Student: The target is a thioredoxin-like fold domain-containing protein from Actinomycetes: MIFRVAERLRPSDDASHLLARPVDPRRDHIAGPVDAPLTMVEYGDYQCDFCLRASGAIDEVRHALGDELRYVWRHAPLEHHHPNAVAAAEASEAAARQGAFFAYGKTLMTDQDRQLPSDIIRRAEELGLDVDQFSDDLASAEVSARVRDDMLDAEAMDITAVPTFYVNGRRLVGPHDAQTLIRQLRATDPRVS

The starting binder is a nanobody, numbered sequentially along its chain: QVKLEESGGGSVQTGGSLRLTCAASGRAFRVYDFGWFRQAPGKEREFVSGIGALDGDTGYADSVKGRFTISRDNAKNTVDLQMNSLKPEDTAIYYCAAINYADYGLSPRSYKYWGQGTQVTVSS

Tutor: All structures and outcomes here are computed, with no experimental measurement behind them.

Student: The first trial combines R30I in CDR1 and Y104F in CDR3. The binder's R30 hydrogen-bonds to the backbone of target E126, and Y104 rests against target H63. What happens?

Tutor: Predicted binding is greatly reduced. I30 touches target L127 but cannot make the side-chain hydrogen bond, and F104 finds no lasting contact. Contacts with target G32, T107 and L129 also disappear. Either replacement could be responsible. The starting design remains the template, meaning the best design so far, on which the next trial builds.

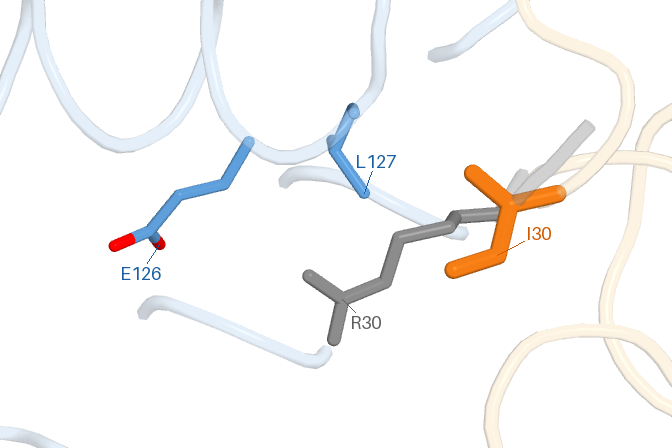
R30I beside target E126 and L127, with the old side chain gray, the new one orange and target residues blue. Only one of the repeated predictions is pictured each time, with dashes for its possible hydrogen bonds; the description keeps to bonds found in a majority of the models.

Student: Next is D103F in CDR3. The aspartate lies against target H63 and hydrogen-bonds to it, close to target D59.

Tutor: This improves predicted binding, and F103 enters the template. The ring packs against target D59, R62 and H63. Removing a negative charge beside D59 probably relieves repulsion, and the broader packing appears to outweigh the lost hydrogen bond. Even charged residues offer carbon surfaces for a nonpolar side chain to cover.

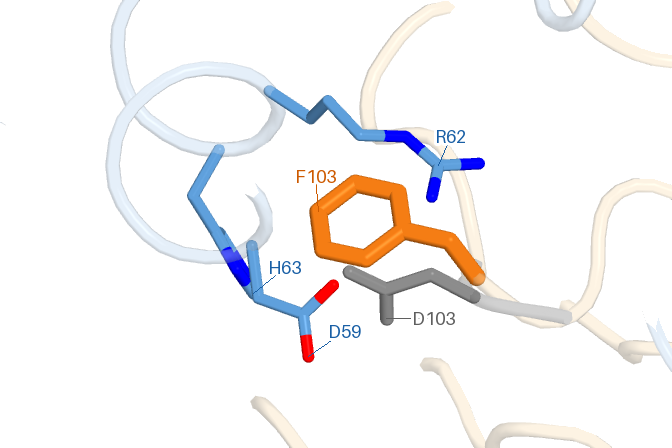
D103F with target D59, R62 and H63.

Student: What about L54W in CDR2? The leucine touches target K106, T107 and L127.

Tutor: There is a large reduction in predicted binding, so L54 stays. Of those partners, tryptophan keeps only K106. Its rigid double ring is probably too bulky to settle against this helix as leucine does.

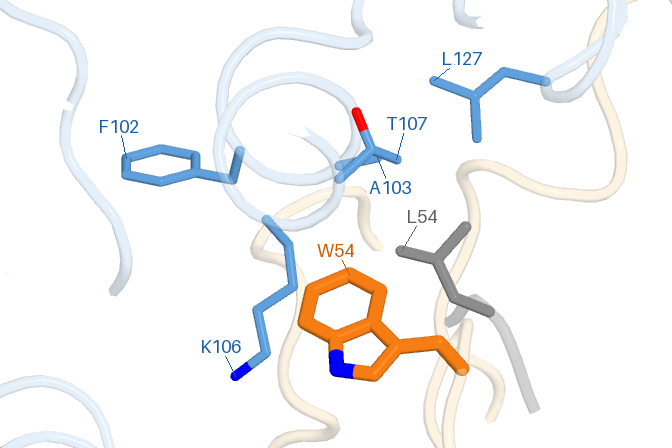
L54W with target F102, A103, K106, T107 and L127.

Student: Now L54Y comes with R27F in CDR1. L54 has those same partners, while R27 lies against target L129 and D130.

Tutor: Predicted binding is reduced, and neither replacement is kept. Y54 holds on to target K106 and T107 but misses L127, and F27 trades its loop contacts for target Q98. A ring may again fit poorly at 54, though losing a positive charge near D130 could matter too.

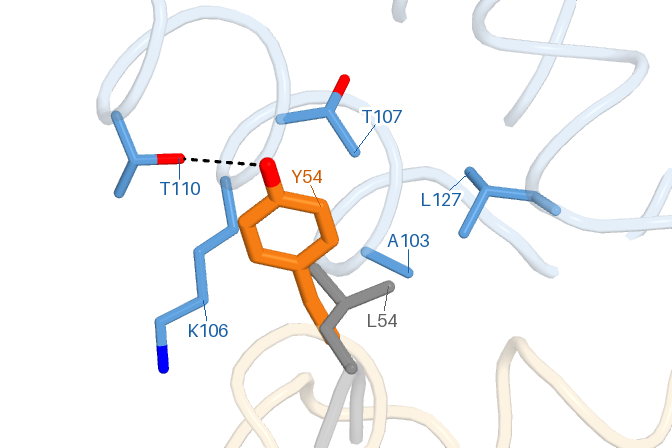
L54Y with target A103, K106, T107, T110 and L127.

Student: Then L54I is paired with F103M. The leucine touches target K106, T107 and L127, and the phenylalanine covers target D59, R62 and H63.

Tutor: The pair improves predicted binding, and both join the template. I54 keeps K106 and T107 and reaches target A103 in place of L127. M103 retains the ring's partners, and the binder's S110 gains a hydrogen bond to target D67. Branched isoleucine may suit the helix, or flexible methionine may settle more easily, but the trial cannot separate them.

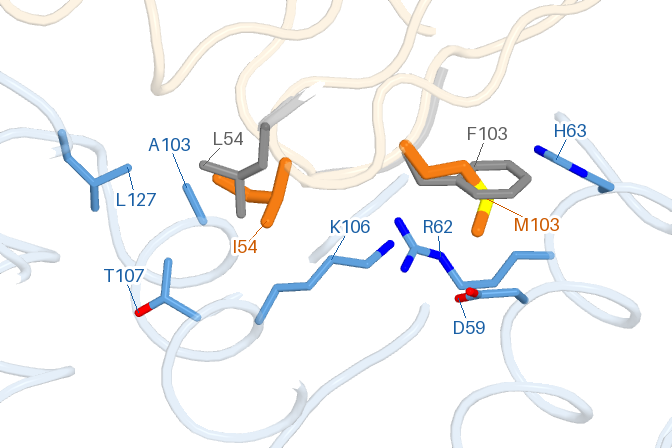
L54I and F103M with target D59, R62, H63, A103, K106, T107 and L127.

Student: How do L106Q and S110K fare in CDR3? L106 only grazes target H63, and S110 makes that bond to D67.

Tutor: Predicted binding is sharply reduced, and the template stands. The binder has no reliable placement, so no new contacts can be described. Lysine might seem a natural partner for aspartate, but it is much longer than serine, and glutamine makes a nonpolar position polar. Either might unsettle the loop.

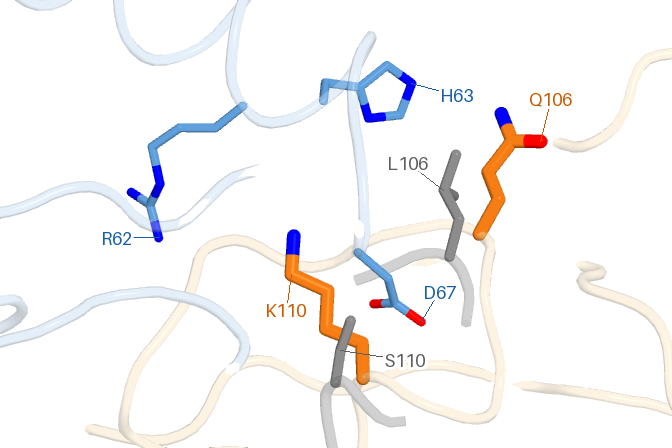
S110K and L106Q with target R62, H63 and D67.

Student: And R109K, also in CDR3? In this template the arginine just brushes target D67.

Tutor: Predicted binding is essentially unchanged, so R109 stays. Lysine makes similarly faint contact with D67. Preserving the positive charge probably makes this an easy exchange.

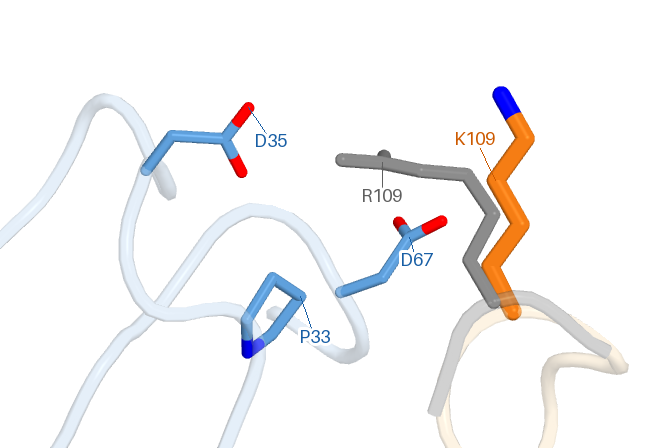
R109K with target P33, D35 and D67.

Student: The next trial has A102G and S110N, both in CDR3. A102 nestles against target F102 and K106, with a backbone hydrogen bond to K106, and S110 bonds to target D67.

Tutor: Together they strongly reduce predicted binding and are dropped. N110 preserves the D67 bond and adds contact with target P33, but G102 loses alanine's contacts and only skims target R62. The binder's Y101 gains target F102 while losing G32, and I54 loses target A103. I suspect glycine, which removes a methyl group and loosens the backbone, although it is not tested alone.

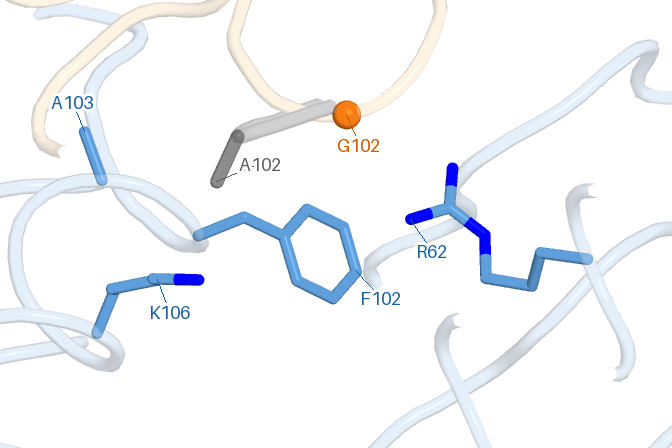
A102G with target R62, F102, A103 and K106.

Student: What does R30Y do by itself? The arginine bonds to the backbone of target E126 and leans on target L127.

Tutor: It reduces predicted binding by a wide margin, so R30 remains. Tyrosine touches both residues without making the hydrogen bond, and the binder's R27 loses target L129. Arginine's reach and hydrogen-bond donors seem important at this helix end, where exposed backbone carbonyls tend to favor a positive group.

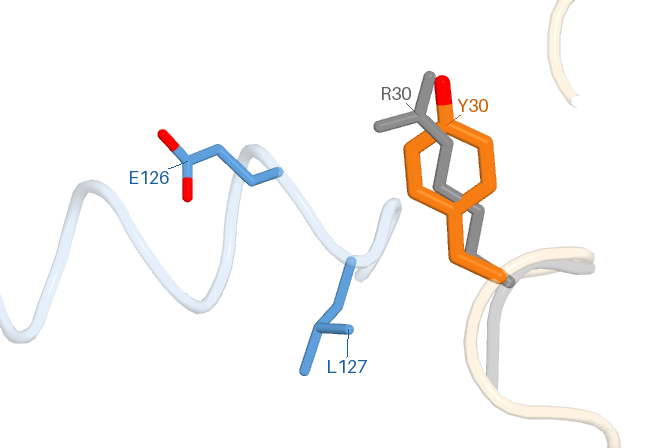
R30Y with target E126 and L127.

Student: Suppose R30Y comes with Y104G. R30 has the same E126 and L127 contacts, and Y104 sits against target H63.

Tutor: Predicted binding is again greatly reduced, and neither is carried forward. The model cannot place the binder with confidence. Glycine removes the ring beside H63, but R30Y is already costly alone, so this says little about position 104.

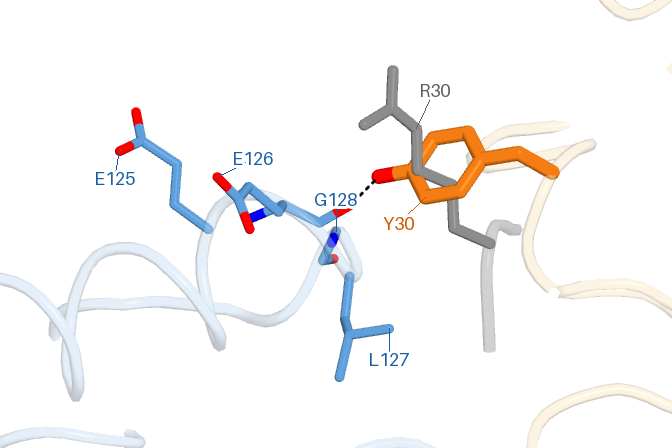
R30Y with target E125, E126, L127 and G128.

Student: Next come N100K and S107E in CDR3. N100 hydrogen-bonds to the backbone of target G99, and S107 touches and hydrogen-bonds to target D67.

Tutor: The result is a steep reduction in predicted binding, leaving the template as it is. K100 and E107 still touch their respective partners, but both hydrogen bonds are gone, and E107 puts a negative charge beside D67. Repulsion and lost bonds are plausible causes, though their shares are unknown.

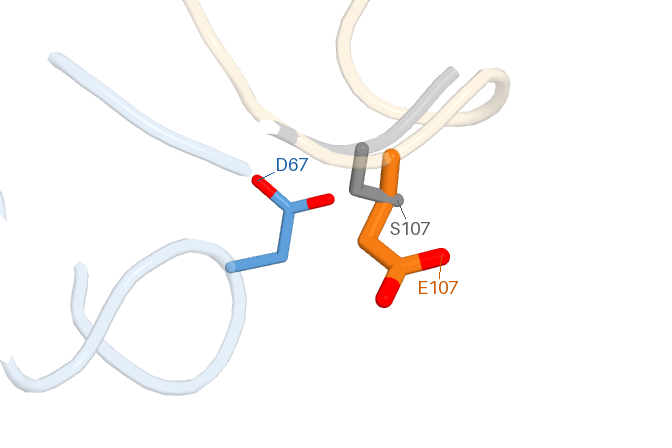
S107E with target D67.

Student: What about D55T in CDR2 with M103L? D55 forms a salt bridge with target K106 but also lies near target D59. M103 covers target D59, R62 and H63.

Tutor: Predicted binding is improved, and both replacements enter the template. T55 lightly touches target K106 and T110, L103 keeps methionine's partners, and the binder's Y101 gains contact with target F102. Removing another negative charge near D59 may be worth more than the salt bridge, or the less flexible leucine may pack better. Neither can take the credit alone.

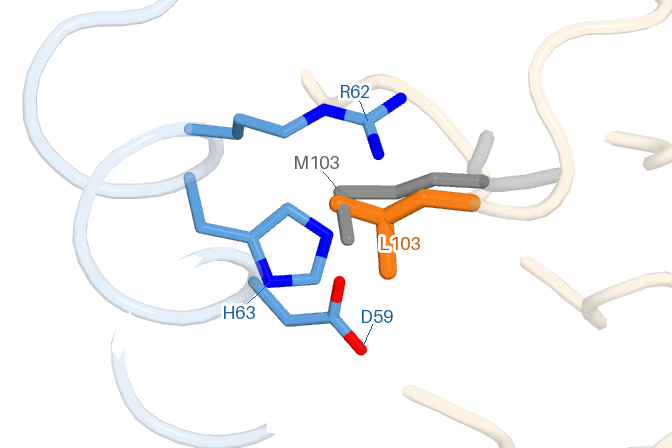
M103L with target D59, R62 and H63.

Student: Now take R27L with Y101A. R27 bonds to the backbone of target G128 and touches target D130. Y101, in CDR3, lies against target A31, G32 and F102, while its backbone bonds to target R62.

Tutor: These reduce predicted binding and are set aside. L27 has no persistent partner. A101 keeps the backbone bond, which needs no particular side chain, but loses the ring's packing. Either loss could explain the result.

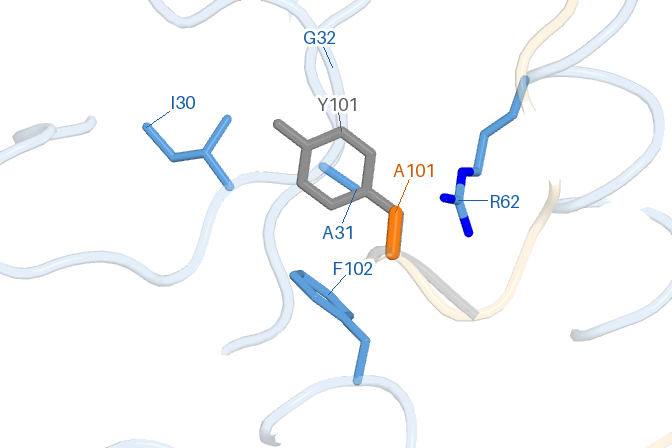
Y101A with target I30, A31, G32, R62 and F102.

Student: R109K returns on this template, where the arginine touches target D67 and forms a salt bridge with it. Does that matter?

Tutor: Predicted binding stays about the same, and R109 is retained. Lysine makes only marginal contact with D67, so the salt bridge seems to add little beyond having a positive charge nearby.

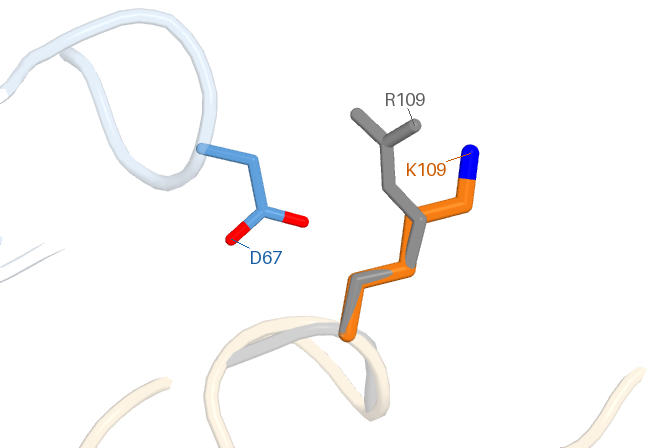
R109K with target D67.

Student: And L106G? Here the binder's leucine rests against target H63.

Tutor: Predicted binding is heavily reduced, so L106 stays. Glycine makes no steady contact, and the effects spread: the binder's A102 loses its packing with target F102 and its bond to K106, while R27 loses its bond to target G128. Leucine may help hold CDR3 in shape, a larger role than its modest contact suggests.

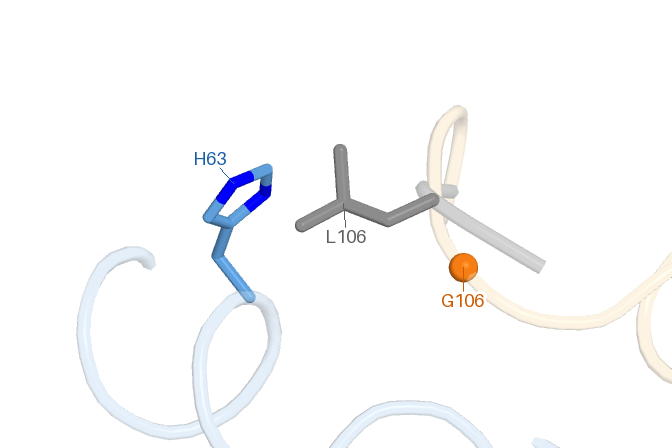
L106G with target H63.

Student: How about R30I with I54F? R30 bonds to the backbone of target E126 and touches L127, and I54 packs against target A103, K106 and T107.

Tutor: A large reduction in predicted binding follows, and both are discarded. I30 keeps only L127, and F54 only T107. This fits the earlier trouble with replacing R30 and with rings at 54, without isolating either.

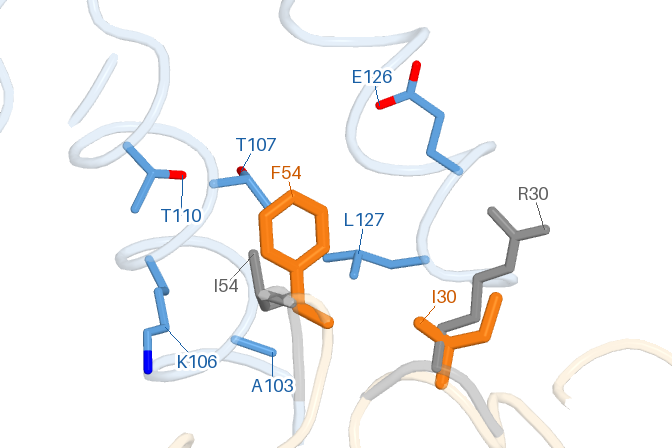
I54F and R30I with target A103, K106, T107, T110, E126 and L127.

Student: Which design is best overall?

Tutor: The template carrying L54I, D55T and D103L, whose modelled interface is confident and whose predicted binding is greatly improved over the start: QVKLEESGGGSVQTGGSLRLTCAASGRAFRVYDFGWFRQAPGKEREFVSGIGAITGDTGYADSVKGRFTISRDNAKNTVDLQMNSLKPEDTAIYYCAAINYALYGLSPRSYKYWGQGTQVTVSS

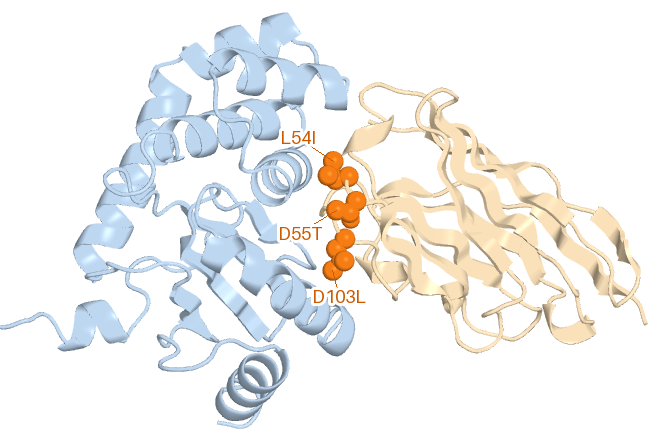
The whole final complex, with the target pale blue, the binder pale orange and side chains that differ from the start as orange spheres.

Student: So what does this target want from a binder?

Tutor: The predictions favor an uncharged, nonpolar side chain at binder position 103, covering target D59, R62 and H63. At 54 they favor a medium-sized aliphatic residue against the helix bearing target K106 and T107, with neutral threonine accepted at 55. They also favor keeping R30 for the backbone of target E126, and L106 beside target H63.

With less certainty, since these positions change only in pairs, they favor R27 and N100 for bonds to the target backbone, tyrosines at 101 and 104 for packing, and a small alanine at 102 against target F102 and K106. Around target D67, the preferred arrangement has serines at 107 and 110, with arginine or lysine about equal at 109.

They disfavor aromatic rings at 54, negative charges close to target D59 or D67, and glycine in place of the CDR3 side chains that pack against the target.